The target was transcription elongation factor GreAB.

Target sequence: MLKTKEQNQVILTKQDYEQLRYYIGSASFKEGEMTLSHELKRAKIVEKSELPADRVRLNSKIKVTDLETNATMEFTIVMPAHADMKQKKVSILTPMGTAFIGFAKNDEVQWKVPLGIKRFKITEVYNED

Starting binder sequence: HKLSKEERIKRIRRLIKIYKKFYDENFKEYQKLKKKYKKEIKKFAKKNPNDKEAVKKFKIKLELKLAKFEQRKLYYLLLIAEEKAKLKKQ

All structures and binding effects described here were computed, not measured.

The first mutant carried E70R. On the binder's second helix, E70 lay against target M85, S91 and T94 and hydrogen-bonded to the S91 backbone. The prediction classed this mutant as strongly affinity-reducing. No reliable bound arrangement emerged, perhaps because the longer, positive arginine could not reproduce glutamate's fit or accept its hydrogen bond. The starting design remained the running best.

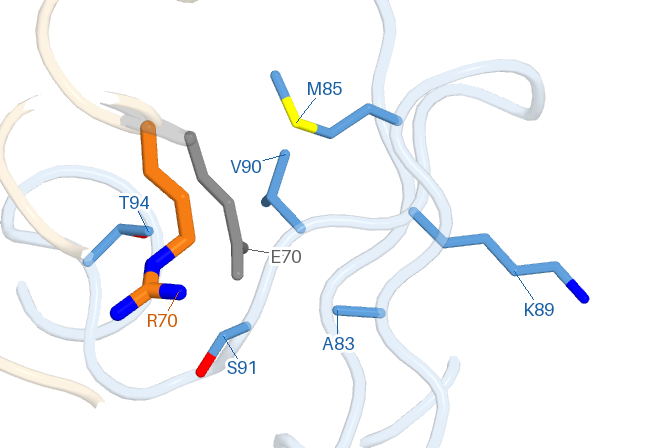
E70R is overlaid on the earlier design's pose near target M85, S91 and T94, with the old side chain gray, the new one orange and target residues blue. Only one of the repeated predictions is pictured each time, with dashes for its possible hydrogen bonds; the text follows the consensus of the predictions, so the two can differ.

L74Q replaced a binder leucine nestled against target F75, V90 and M96. This variant was predicted to be a far weaker binder than the running best. It could not be placed on the target with confidence, plausibly because burying a polar amide among hydrophobic side chains is costly.

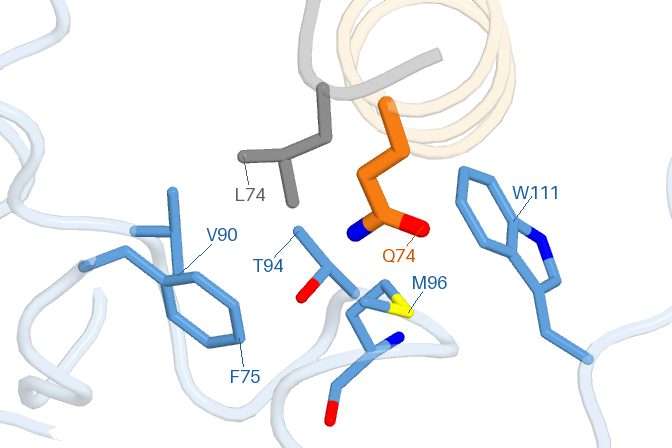
L74Q is overlaid on the earlier design's pose beside target F75, V90 and M96.

L74I exchanged the same leucine for its isomer. In the modelling, it appeared to compromise binding. Isoleucine kept target V90 and M96 and reached M73 and W111, but lost F75, suggesting that shape mattered here as well as hydrophobicity.

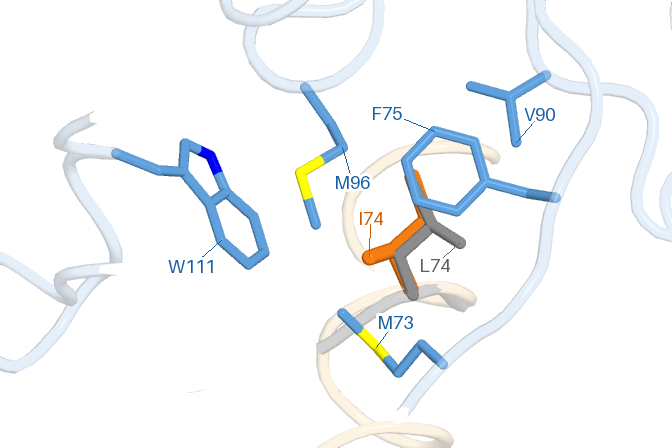
L74I is shown with target M73, F75, V90, M96 and W111.

E70L put leucine in place of the glutamate bonded to the target's S91 backbone. The computed effect was a large reduction in affinity, and no trustworthy complex emerged. Leucine's side chain cannot hydrogen-bond, which again pointed to a need for glutamate's polar tip.

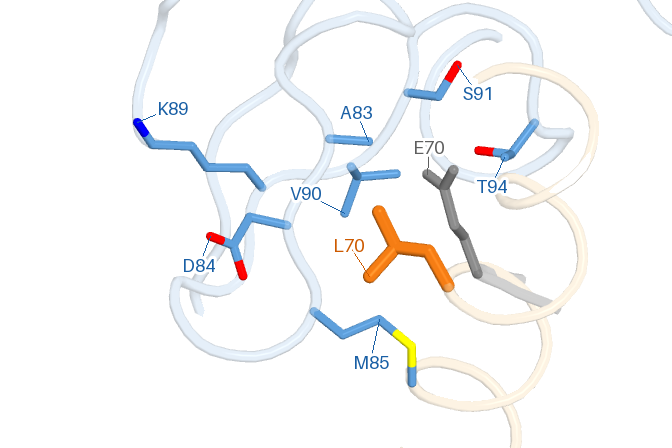
E70L is shown with target M85, V90, S91 and T94.

K73Y changed a binder lysine that leaned on target M85 and hydrogen-bonded to its backbone. This variant was predicted to be a stronger binder and became the running best. Tyrosine kept the M85 contact without the hydrogen bond, while binder E82 gained target A71 and binder E70 stopped packing against target S91. These shifts did not clearly explain the gain.

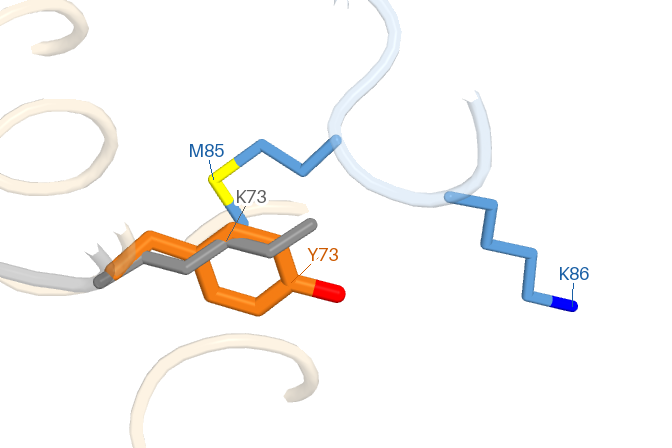
K73Y is shown beside target M85 and K86.

Y73G removed the newly installed ring from its place against target M85. Computationally, it appeared roughly neutral, and tyrosine was retained. Glycine only grazed M85, though binder Y23 now met that methionine, amid other small shifts. The earlier gain may therefore have owed more to removing lysine, whose charge lay near target K86, than to adding a ring.

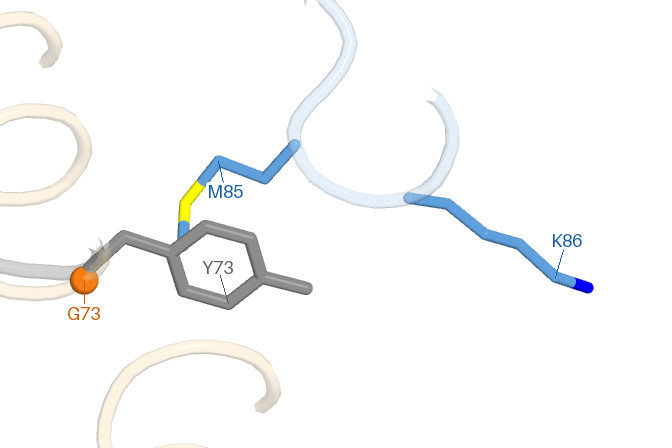
Y73G is shown beside target M85 and K86.

The next mutant combined F27I, E63D and A85V. Binder F27, on the first helix, touched target M85 and K86. On the second, E63 hydrogen-bonded to target Y23 and touched P80, while A85 skimmed target T69. The mutant was classed as affinity-enhancing in the prediction, and all three substitutions were carried forward. I27 and D63 preserved their predecessors' contacts, and V85 took over target A71 from binder E82. Valine's added bulk may have helped, but no substitution could be credited separately.

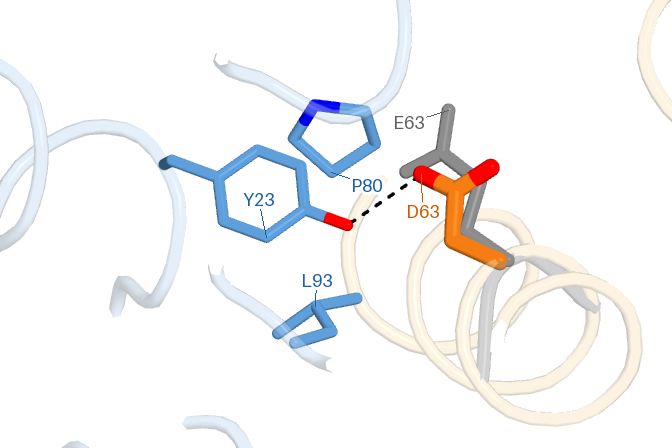
E63D is shown with target Y23, P80 and L93.

D63Y, L74Y and A81W came together. Binder D63 engaged target Y23 and P80, L74 occupied the target's F75, V90 and M96 patch, and A81 brushed target A71 and T72. The variant was modelled as a far weaker binder than the running best. Y63 touched target P80 and A81 but lost the Y23 hydrogen bond, Y74 added target M73, and W81 rested on target A71. Binder E53, K57 and E70 all lost contacts, so the larger rings may have displaced the helix.

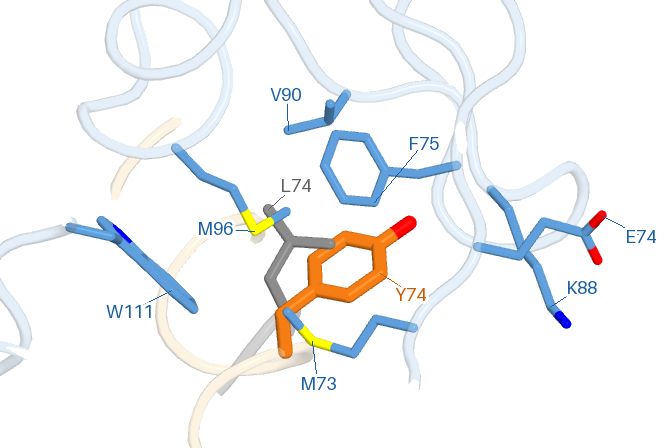
L74Y is shown among target M73, F75, V90 and M96.

K47D reversed a charge on the binder's first helix, at a position with no lasting target contact. Its predicted effect appeared neutral, and it was not kept. Aspartate also stayed clear of the target, which probably explained the indifference, although binder E82 regained target A71.

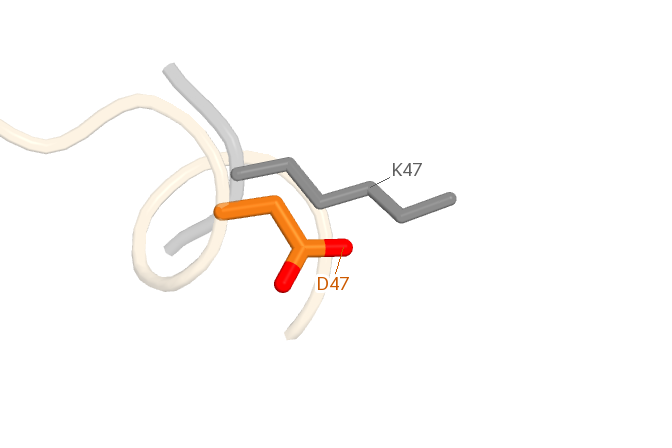
K47D is shown with no target residue near enough to draw.

E70T shortened the glutamate that now sat against target M85, V90 and T94 while bonding to the S91 backbone. The prediction classed it as affinity-reducing. Threonine held V90 and T94 but lost M85 and the hydrogen bond. Its small size may have made it less disruptive than arginine or leucine, while leaving it short of glutamate's reach.

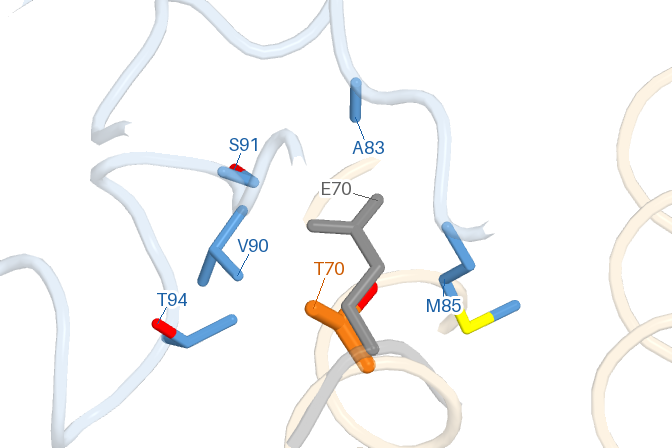
E70T is shown with target M85, V90, S91 and T94.

Another mutant joined L74F, L78M and V85Y. Binder L74 sat in its hydrophobic patch, L78 touched target M73, K118 and F120, and V85 met target A71. This variant was expected to bind more weakly than the running best. F74 added target K88, M78 lost target F120, and Y85 shifted to target N70. Binder Q71 and Y75 also lost packing against target M96 and W111, respectively, suggesting a disturbed fit that could not be traced to one substitution.

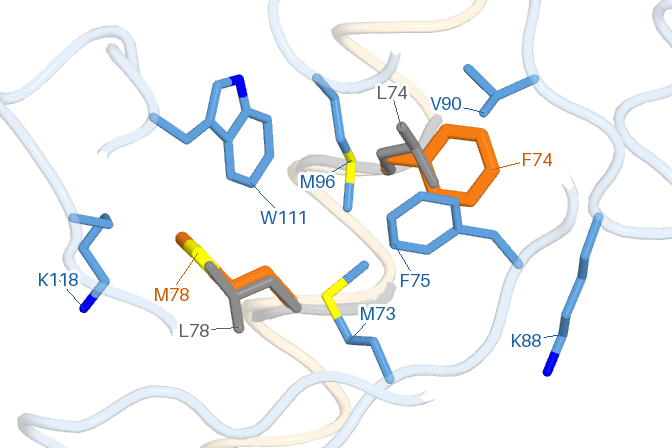
L74F and L78M are shown with target M73, F75, K88, V90, M96 and K118.

E53G and K56L were then combined with E70R. Binder E53 hydrogen-bonded to target S26, K56 to the backbone of target Y22, and E70 to that of target S91. In the modelling, the combination appeared to compromise binding severely, leaving no dependable bound structure. E70R alone had done likewise, so it may have been sufficient here.

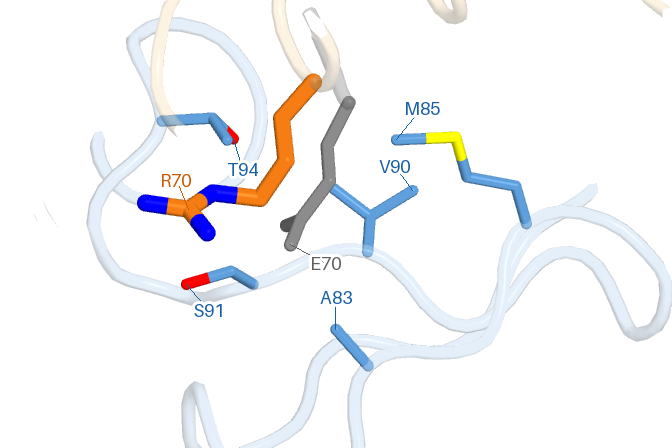
E70R is shown with target M85, V90, S91 and T94.

K56R altered the lysine that rested on target Y22 and bonded to its backbone. The computed classification was affinity-neutral, and lysine stayed. Arginine preserved the hydrogen bond while lying against target G25 instead, consistent with either long, positive donor serving here.

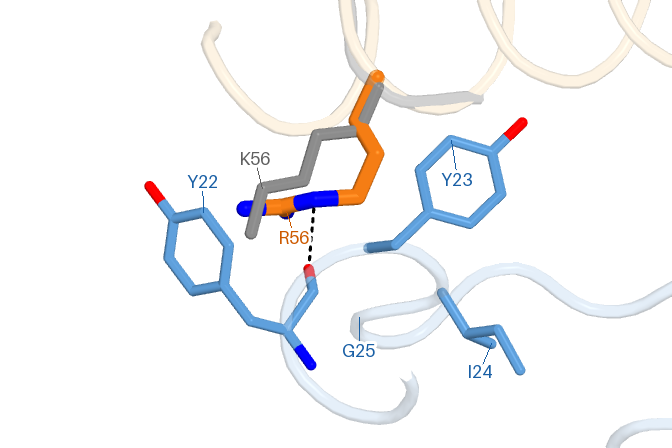
K56R is shown with target Y22, Y23, I24 and G25.

K56E, L77N and A81K changed that same lysine and two peripheral binder residues: L77 grazed target M73, and A81 grazed target A71 and T72. The variant was predicted to be a weaker binder than the running best. N77 and K81 remained marginal, whereas E56 lost the bond to target Y22, and binder E53 and K57 let go of target S26 and A27. Glutamate cannot donate to a backbone carbonyl, making K56E a plausible cause, though it was not tested alone.

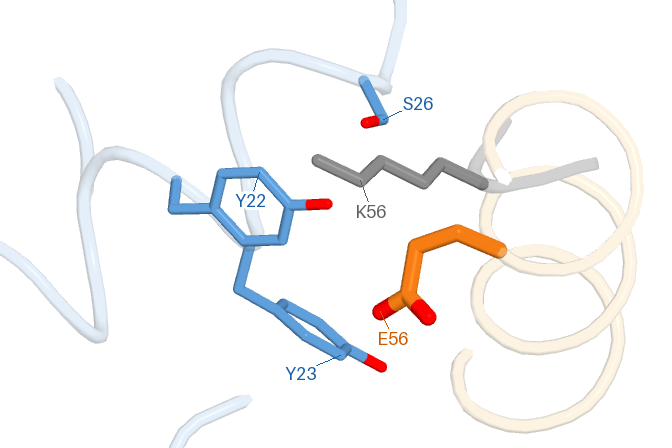
K56E is shown with target Y22, Y23 and S26.

E53S, K56F and E82F replaced three charged binder residues. E53 and K56 bonded to target S26 and Y22, while E82 touched target T69 and formed a salt bridge with K118, close to the like-charged D66. Together, the substitutions appeared to compromise predicted binding. S53 made no lasting contact, F56 lay against target Y22, Y23 and S26, and F82 kept only target T69. The added packing seemingly did not repay the lost polar interactions.

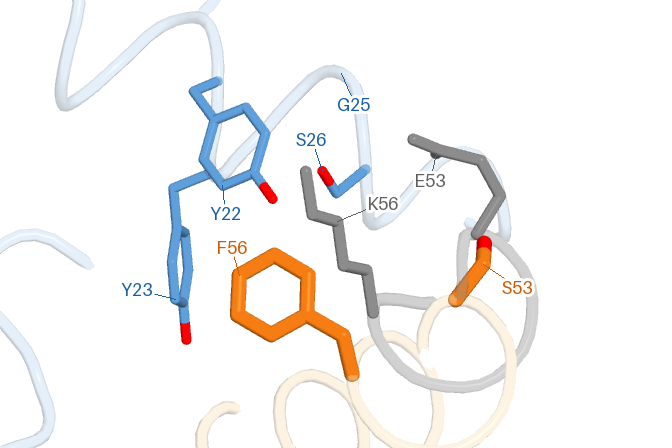
K56F and E53S are shown with target Y22, Y23, G25 and S26.

L77M lengthened a binder side chain that had only just reached target M73. The prediction classed it as affinity-neutral, and it was not adopted. Methionine made fuller contact with M73, but perhaps too near the edge of the interface to matter.

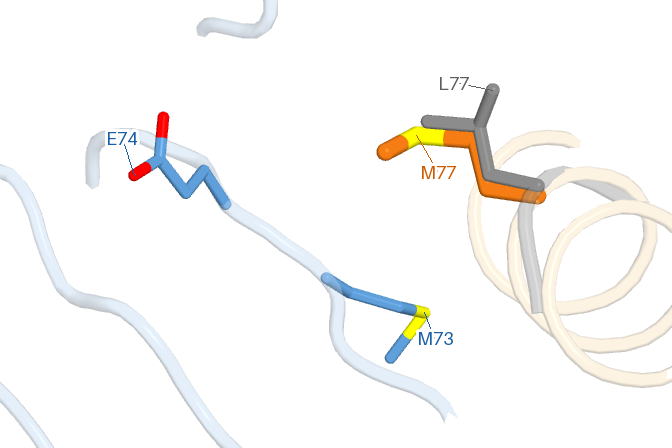
L77M is shown beside target M73 and E74.

I60L moved the branch point of a binder residue seated against target Y23, I24 and F29. In computed binding, this variant was about level with the running best, which stood. Leucine traded target I24 for L93, while binder E53 lost its bond to the target's S26 backbone and binder K57 left target A27. This site seemed more forgiving of shape than position 74.

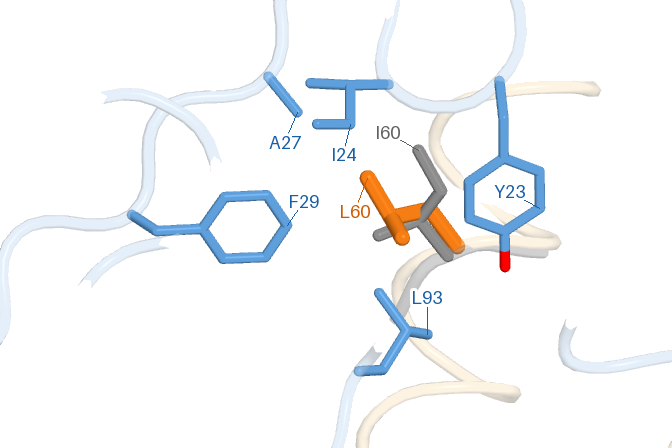
I60L is shown with target Y23, I24, A27, F29 and L93.

The best design overall carried F27I, E63D, K73Y and A85V. It was predicted to bind far better than the start, with a confidently modelled interface.

Final binder sequence: HKLSKEERIKRIRRLIKIYKKFYDENIKEYQKLKKKYKKEIKKFAKKNPNDKEAVKKFKIKLDLKLAKFEQRYLYYLLLIAEEKVKLKKQ

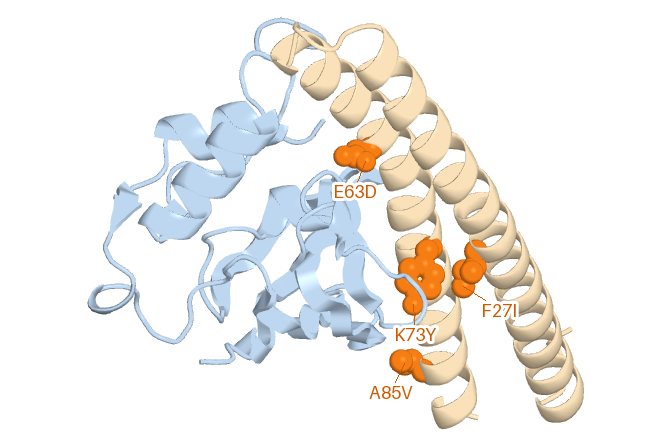
The whole final complex is shown with the target pale blue, the binder pale orange and side chains that differ from the start as orange spheres.

The predictions favored a binder whose second helix carried most of the interface. The clearest preferences were glutamate at 70, reaching the target's S91 backbone, and leucine at 74, fitting target F75, V90 and M96. Around them, binder L64, A67, Q71, Y75 and L78 covered a largely hydrophobic target surface including L93, P95, W111 and F120, although none was varied alone. Binder I27, Y30 and Y73 gathered around target M85, with either tyrosine or glycine preferable to lysine at 73.

On less direct evidence, the predictions also favored keeping the binder's polar contacts: E53 with target S26, lysine or arginine at 56 with the target's Y22 backbone, an acid at 63 with target Y23, and E82 with target K118. Position 60 accepted isoleucine or leucine, and valine suited 85 in combination. The changes to avoid were replacing E70, making 74 polar or differently branched, introducing several bulky side chains together, and trading hydrogen bonds for extra hydrophobic contact.